Student: The site on this target, an NfeD-like C-terminal domain-containing protein from Mycobacteriales, mixes strands bearing small and polar residues with loops bearing greasy ones. How can a nanobody cover the nonpolar patches while satisfying the polar groups beside them?

The target is: MEDPVLGSTGKLTSPIRGAGMLGEVLVAIRGGTELYIARSTEPLDAGTTVLVVTVHPGRIVDVVPWIPLDLGPGGDISK

The starting nanobody is: QVQLVETGGGLVQPGGSLRLSCTASGFTIRDHTMNWVRQAPGKGLEWLSSIRARSSKALYADSVKGRFTISRDNAKNTLYLQMNSLQPDDTAVYFCAKMTYGYGGLYYFYWGQGTQVTVSS

A model of the two together, with the target as the first chain:
């Protein structure tokens, strides 16, 4: 994956009200977080966990909802 | 070092089938939610399927439900994607990805290098 933002996860800090509307997403990058402008084809509520699927100029990203399975904090077993 | 290596891609005719493999090293595949994601030429990433840590429970995107099947073989530390009824729109680079819950309460993905699937007559 060439772009460090592409394929990163994030959490919406404001809602996206539908196609053509903008929201804000806090993206996990390099052990920290950065705020991006988020677009989605469907309405998404603030607090939604998302995946960055496209990166555009101007700190704009396209996102999709990313909780396809019922995963809570600590659900991943790692050493 | 975490490493994911996808194999099994190639050229296939419309209506054909392929089975992709993703061999993991540096971690135990059983203990992590694993994913298949693809990227068609000139397009963004498209999530396809996930299989839950320590479980056979799986989810699929509507675009592949009924045609694709995710599975894993814990003894071989390998993830699979069986792809049936392939069409030209399935042409893409296919990635497997490890999901980890990490810093800041966010999920992090570790990606393989990808394998090319081309569906063409």
């Amino acid at each position: 994956m060439e772009d460090p933002v592409l394929g990163s996860t994030g959490k919406l800090t404001s809602p996206i009200r539908g196609a053509g509307m903008l929201g804000e997403v806090l993206v996990a990058i390099r052990g920290g977080t950065e705020l991006y402008i988020a677009r989605s084809t469907e309405p998404l509520d603030a607090g939604t966990t998302v995946l960055v699927v496209t990166v555009h100029p101007g700190r704009i990203v396209d996102v999709v909802p990313w909780i396809p399975l019922d995963l809570g904090p600590g659900g991943d077993i790692s050493k | 070092q975490v490493q994911l290596v996808e194999t099994g891609g190639g050229l296939v005719q419309p209506g054909g089938s392929l089975r992709l493999s993703c061999t993991a090293s540096g971690f135990t595949i059983r203990d992590h939610t694993m994913n298949w994601v693809r990227q068609a030429p000139g397009k963004g990433l498209e999530w396809l399927s996930s299989i839950r840590a320590r479980s056979s429970k799986a989810l699929y995107a509507d675009s592949v439900k009924g045609r694709f099947t995710i599975s894993r073989d814990n003894a071989k530390n390998t993830l699979y994607l069986q792809m049936n009824s392939l069409q030209p729109d399935d042409t893409a680079v296919y990635f497997c990805a490890k999901m980890t819950y990490g810093y800041g309460g966010l999920y992090y993905f570790y990606w393989g290098q990808g394998t090319q699937v081309t569906v063409s007559s």

Tutor: Every structure and binding change here is a computational prediction, not an observation. Numbering runs sequentially along each chain, without an antibody scheme. Residues are the binder's unless we say target, and each round is compared with the working design, the best so far.

Student: Round one puts glutamate in place of Asp31, aspartate in place of Tyr107 and tyrosine in place of Phe109. Asp31 in CDR1 grazes target Asp76 and Ile77. In CDR3, Tyr107 hydrogen-bonds to target Thr9 and Leu71, and Phe109 lies against target Thr9, Leu51 and Trp66. Stronger or weaker?

Tutor: Weaker, the prediction suggests. No reliable pose emerges, and the three effects can't be separated.

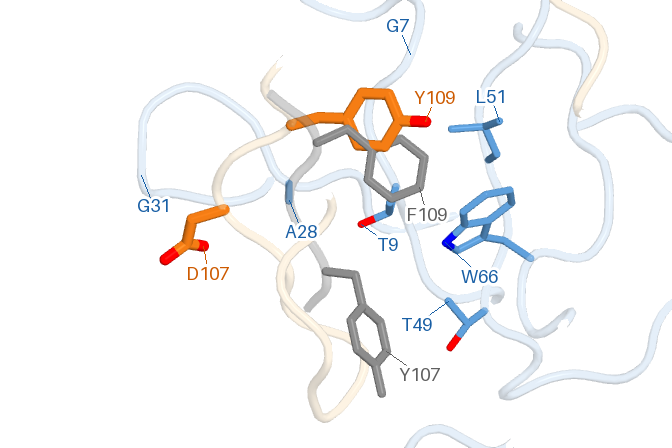
Aspartate 107 and tyrosine 109 overlaid on the earlier pose near target Thr9 and Trp66, with old side chains gray, new ones orange and target residues blue. In every panel, a dashed line is a polar contact in that particular model; the text counts only contacts that most of the models share.

Student: His32 in CDR1 hydrogen-bonds to the backbone of target Ile77 and touches target Ser78. Does tyrosine in its place weaken or strengthen the grip?

Tutor: Neither; the modelled grip is essentially unchanged. The pose shifts and Tyr32 finds no lasting partner, so the histidine's contacts seem dispensable.

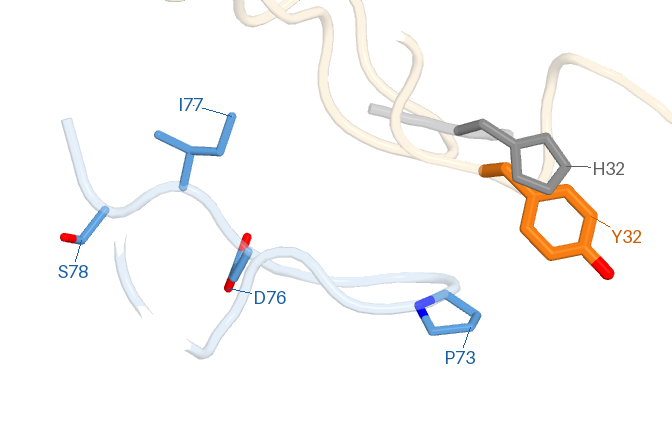
Tyrosine in place of His32, with target Ile77 and Ser78.

Student: Lys57 in CDR2 brushes target Leu69. Would arginine in its place beat the working design?

Tutor: Probably not; they're predicted to be even. Arginine keeps both the charge and the glancing contact.

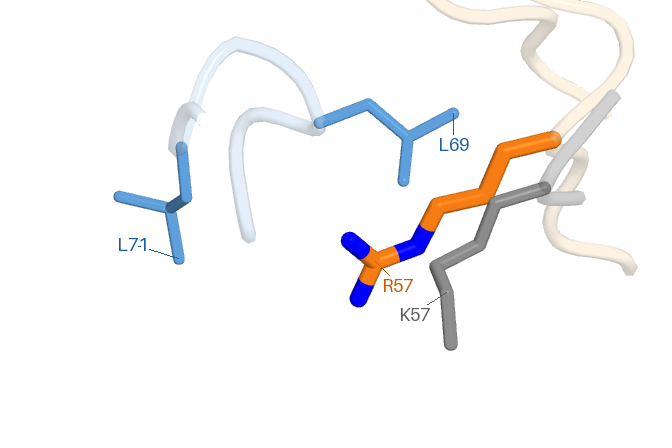
Arginine in place of Lys57, with target Leu69 and Leu71.

Student: Take leucine in place of Lys57, and phenylalanine in place of both Leu59 and Met99. Leu59 in CDR2 rests on target Pro68 and Leu69, Met99 in CDR3 on target Trp66 and Leu71. True or false: binding weakens?

Tutor: True, as predicted here, and the pose is uncertain. The rings may crowd the target's loop, but neither is tested alone.

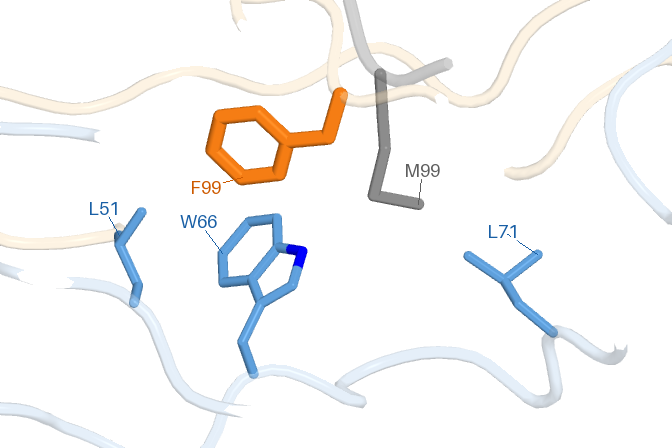
Phenylalanine in place of Met99, overlaid on the earlier pose near target Trp66 and Leu71.

Student: Arg52 in CDR2 leans on target Leu69. How would alanine in its place change the interaction?

Tutor: No real change is predicted. Alanine still reaches target Leu69, and Met99 gains target Pro68, so the long charged side chain seems unnecessary.

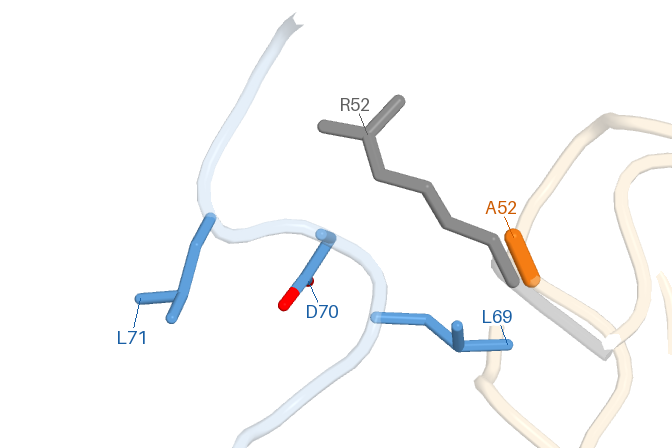
Alanine in place of Arg52, with target Leu69.

Student: Rate serine in place of Arg52, threonine in place of Tyr107 and glycine in place of Tyr108, a CDR3 residue covering target Ala28. Helps, hurts or neutral?

Tutor: Hurts, by prediction, with no dependable pose. Glycine removes a ring and might loosen CDR3, though its share is unknown.

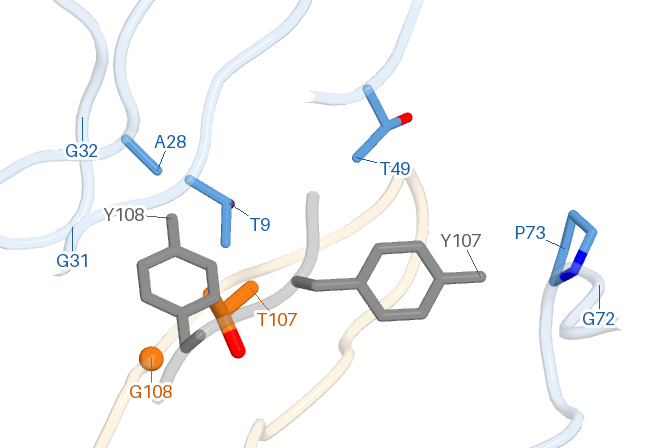
Threonine 107 and glycine 108 overlaid on the earlier pose near target Thr9 and Ala28.

Student: Combine alanine in place of Arg52, arginine in place of Lys57 and proline in place of Tyr101, which meets target Pro73 from CDR3. A stronger or weaker candidate?

Tutor: Neither; it is computed to be equivalent. In a shifted pose, Pro101 has no stable contact and Phe109 leaves target Leu51, while Thr33 hydrogen-bonds to the backbone of target Leu69. Gains and losses may cancel.

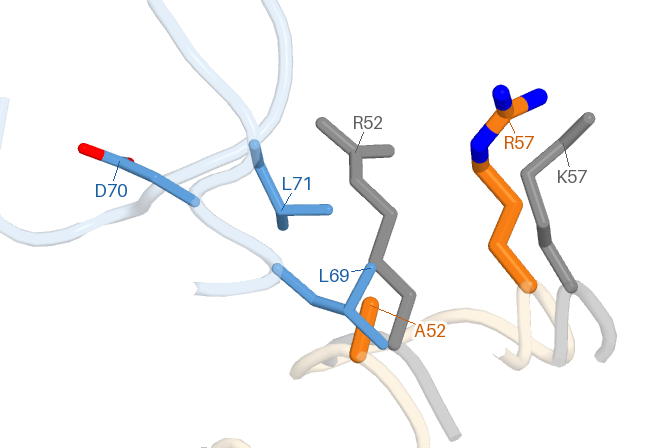
Alanine 52 and arginine 57, with target Leu69 and Leu71.

Student: What about valine in place of Arg54, which skims target Ile77 from CDR2, with phenylalanine in place of Tyr107 and tryptophan in place of Phe109, both on target Thr9? Does the grip tighten or loosen?

Tutor: The predicted grip loosens. Tryptophan may be too bulky there, but without a trustworthy pose that is a guess.

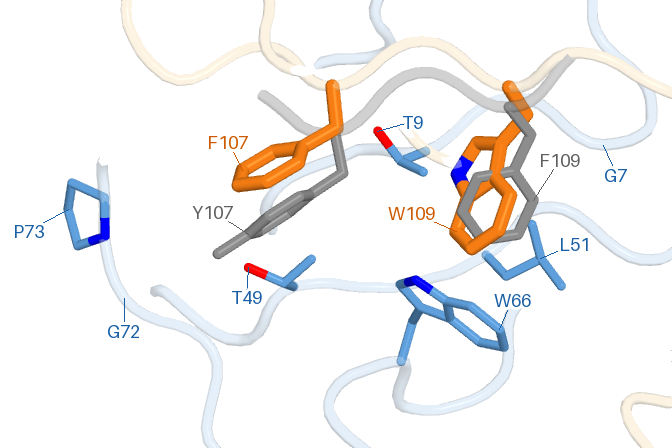
Phenylalanine 107 and tryptophan 109 overlaid on the earlier pose near target Thr9, Leu51 and Trp66.

Student: Tyr107 lies against target Thr9, Thr49 and Leu71. Would valine in its place, alone, beat the working design?

Tutor: Probably not; a tie is expected. Only the backbone hydrogen bond to target Thr9 remains, suggesting that the ring adds little.

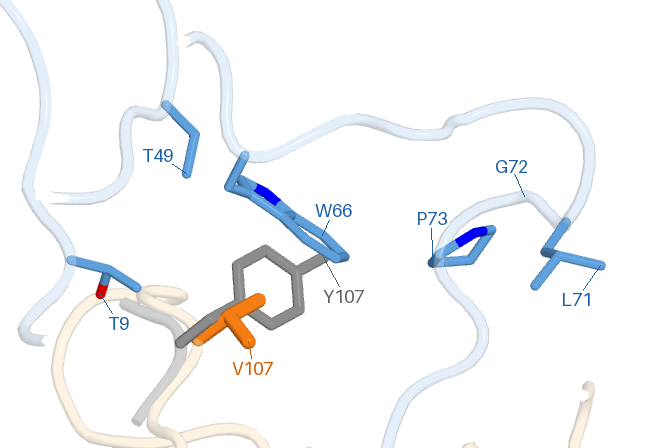
Valine in place of Tyr107, with target Thr9, Thr49 and Leu71.

Student: Now alanine in place of both His32 and Tyr107, and glycine in place of Leu106, which touches target Lys11 and Ala28 from CDR3. True or false: a weaker binder?

Tutor: False; predicted binding barely shifts. The pose moves, positions 32 and 106 disengage, and Leu59 leaves target Leu69. Ala107 keeps the backbone bond to target Thr9, which needs no large side chain.

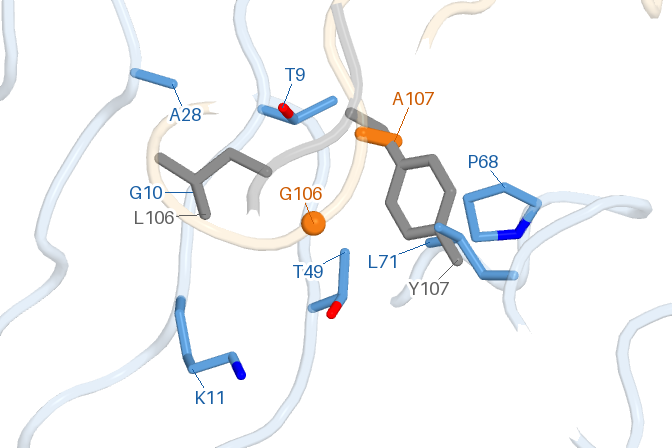
Alanine 107 and glycine 106, with target Thr9, Lys11 and Ala28.

Student: How would tyrosine in place of His32, aspartate in place of Met99 and arginine in place of Tyr108 change things? The old residues touch target Ser78, Trp66 and Ala28, respectively.

Tutor: They would weaken the modelled interaction, leaving no convincing pose. Either new charged side chain might fit poorly, but this round can't say which.

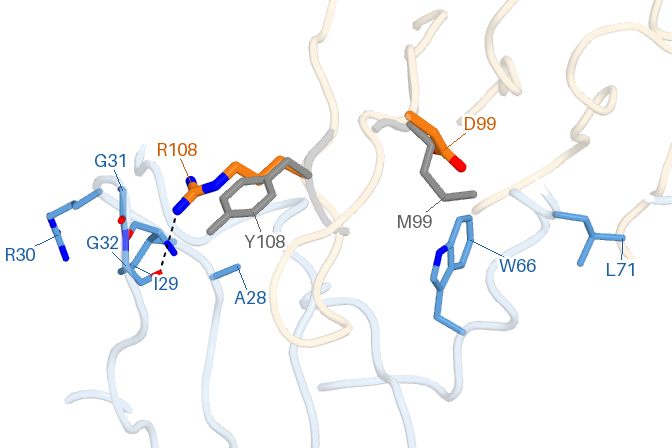
Arginine 108 and aspartate 99, with target Ala28 and Trp66.

Student: Still on the starting design, rate phenylalanine in place of Leu106, beside target Lys11 and Ala28.

Tutor: It helps predicted binding and enters the working design. The ring keeps those partners and adds target Gly10 and Thr33, while Gly105 gains a backbone hydrogen bond to target Lys11. A broad, flat ring probably covers these small strand residues better than branched leucine does.

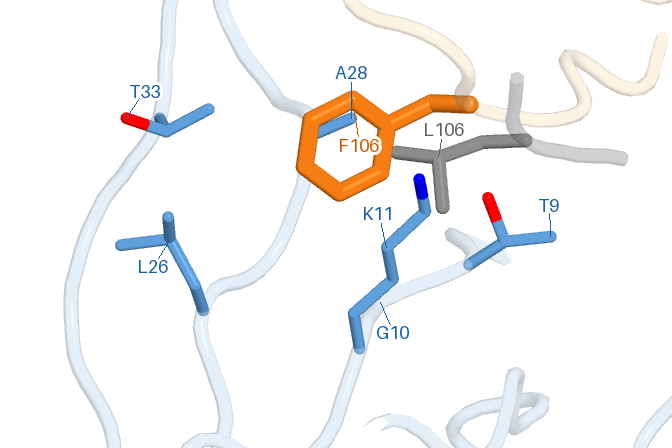
Phenylalanine in place of Leu106, with target Gly10, Lys11, Ala28 and Thr33.

Student: Is arginine in place of Tyr108, over target Ala28, a stronger or weaker candidate by itself?

Tutor: Weaker, it seems from the prediction. Arginine loses target Ala28 and only grazes target Gly31. A methyl group presumably suits a ring better than a flexible, charged chain.

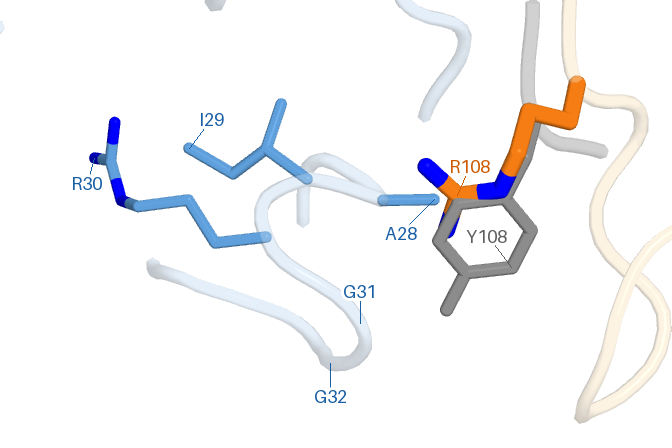
Arginine in place of Tyr108, with target Ala28 and Gly31.

Student: Lys57 now brushes target Asp70 and Asp76. Does arginine in its place weaken or strengthen the grip?

Tutor: Neither, as computed. It skims target Leu71 and Gly72 instead, probably too lightly to matter.

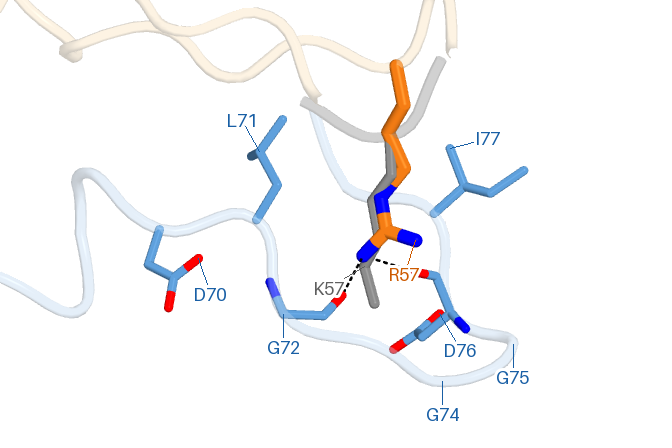
Arginine in place of Lys57, with target Asp70, Leu71, Gly72 and Asp76.

Student: Take histidine in place of that Lys57, tryptophan in place of Ala58, which has no regular partner, and glutamate in place of Met99, on target Trp66. Would that beat the working design?

Tutor: Most likely, yes, by prediction, and all three carry forward. His57 and Trp58 lightly touch target Leu69, which Arg52 regains and Leu59 loses. Glu99 stays against target Trp66, perhaps because its methylenes can stand in for methionine's. These contacts don't clearly explain the gain, and no single substitution earns the credit.

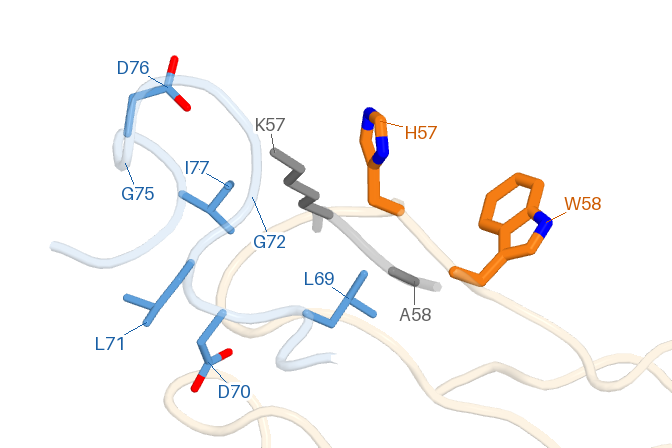
Histidine 57 and tryptophan 58, with target Leu69 and Asp70.

Student: Next come glutamate in place of Arg30, a CDR1 residue without stable contacts, alanine in place of Arg52, on target Leu69, and leucine in place of Phe106, whose patch now includes target Leu26. True or false: binding weakens?

Tutor: True, predicted binding falls sharply, and no credible pose remains. Losing the ring is one plausible cause.

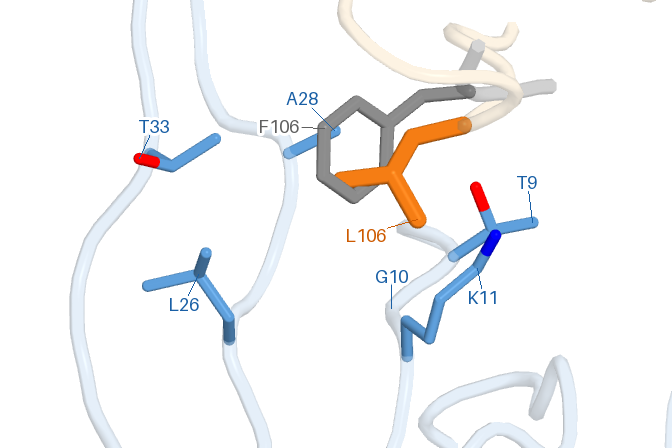
Leucine in place of Phe106, with target Gly10, Leu26 and Ala28.

Student: How would leucine in place of Phe106 alone change the interaction at that patch?

Tutor: It would greatly weaken the computed interaction, again with no settled pose. The starting design accommodates leucine, so the substitutions at 57, 58 and 99 may increase reliance on the ring.

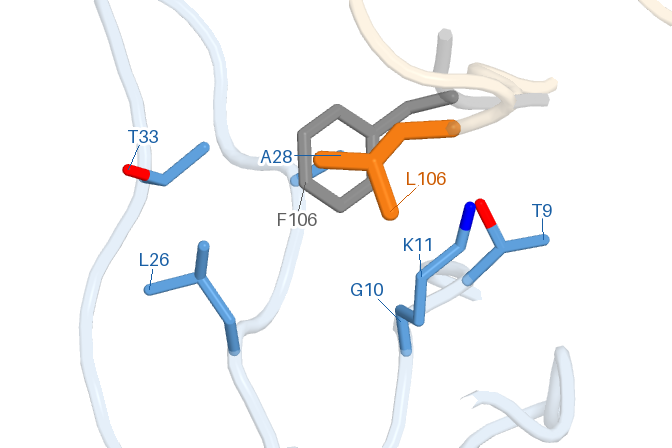
Leucine in place of Phe106, with target Lys11, Leu26 and Thr33.

Student: Rate glutamate in place of Gly105, methionine in place of Phe106 and tyrosine in place of Phe109. Gly105 bonds to target Lys11, and Phe109 contacts target Thr9 and Trp66.

Tutor: It hurts badly in the prediction, and the pose is unresolved. That fits losing the ring at 106, though the other substitutions may contribute.

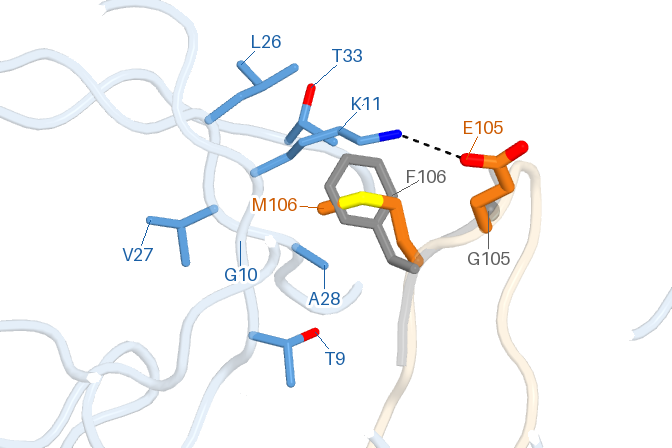
Methionine 106 and glutamate 105, with target Gly10, Lys11 and Ala28.

Student: Consider tyrosine in place of His32, now without a steady partner, with serine in place of Arg52 and arginine in place of His57, both by target Leu69. Stronger or weaker?

Tutor: Stronger, the prediction says, and all three are kept. Tyr32 grazes target Asp76, Arg57 brushes target Leu69 and Asp70, and Leu59 rejoins Ser52 against target Leu69. Moving positive charge toward target Asp70 might help, but tyrosine 32 and arginine 57 are each neutral alone in earlier rounds, so the cause is unclear.

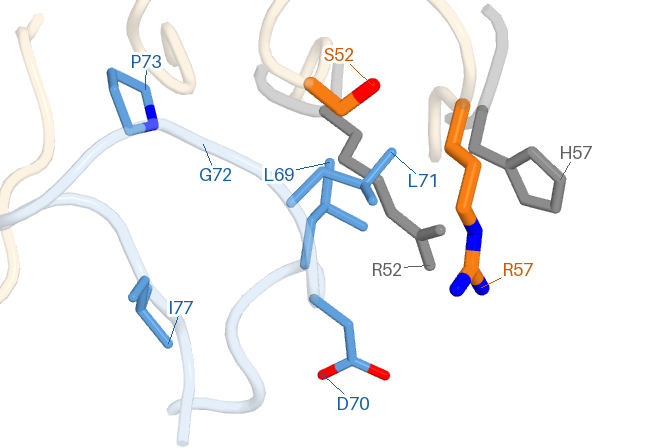
Arginine 57 and serine 52, with target Leu69 and Asp70.

Student: Which design is best overall?

Tutor: That one, predicted to bind far better than the start. It carries Tyr32, Ser52, Arg57, Trp58, Glu99 and Phe106: QVQLVETGGGLVQPGGSLRLSCTASGFTIRDYTMNWVRQAPGKGLEWLSSISARSSRWLYADSVKGRFTISRDNAKNTLYLQMNSLQPDDTAVYFCAKETYGYGGFYYFYWGQGTQVTVSS

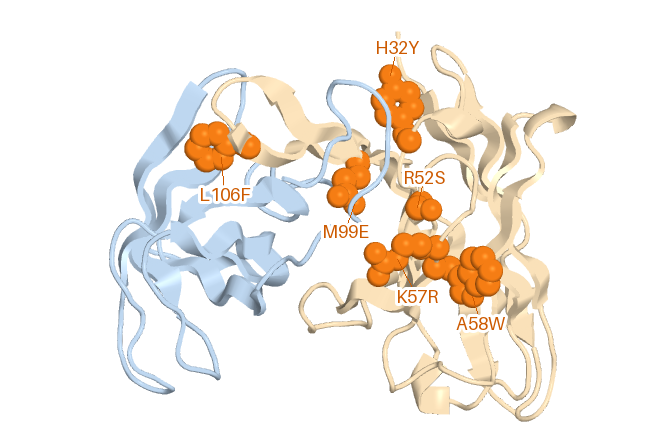
The final complex, target pale blue and binder pale orange, with side chains that differ from the start as orange spheres.

Student: So what does this target want from a binder?

Tutor: The predictions favor aromatic CDR3 side chains over the target's strands. Phe106 has the clearest support, covering target Gly10, Lys11, Leu26, Ala28 and Thr33. Tyr108 shares target Ala28, and Phe109 bridges target Thr9 and Trp66. Gly105 and Tyr107 supply backbone hydrogen bonds, with valine or alanine tolerated at 107 in the starting design.

Target Trp66 also meets Asn35, Trp47 and Glu99, which hydrogen-bonds to it in the final model. Target Leu69 sits among small side chains at 33, 50 and 52, plus Leu59. The hydrophobic framework residues Leu45, Phe95 and Trp111 gather around target Met1, though no round tests them.

The predictions argue against leucine at 106 and arginine at 108. They also disfavor enlarging Phe109, but only in combination with other substitutions. Positions 32, 52 and 57 appear to leave the most room for variation.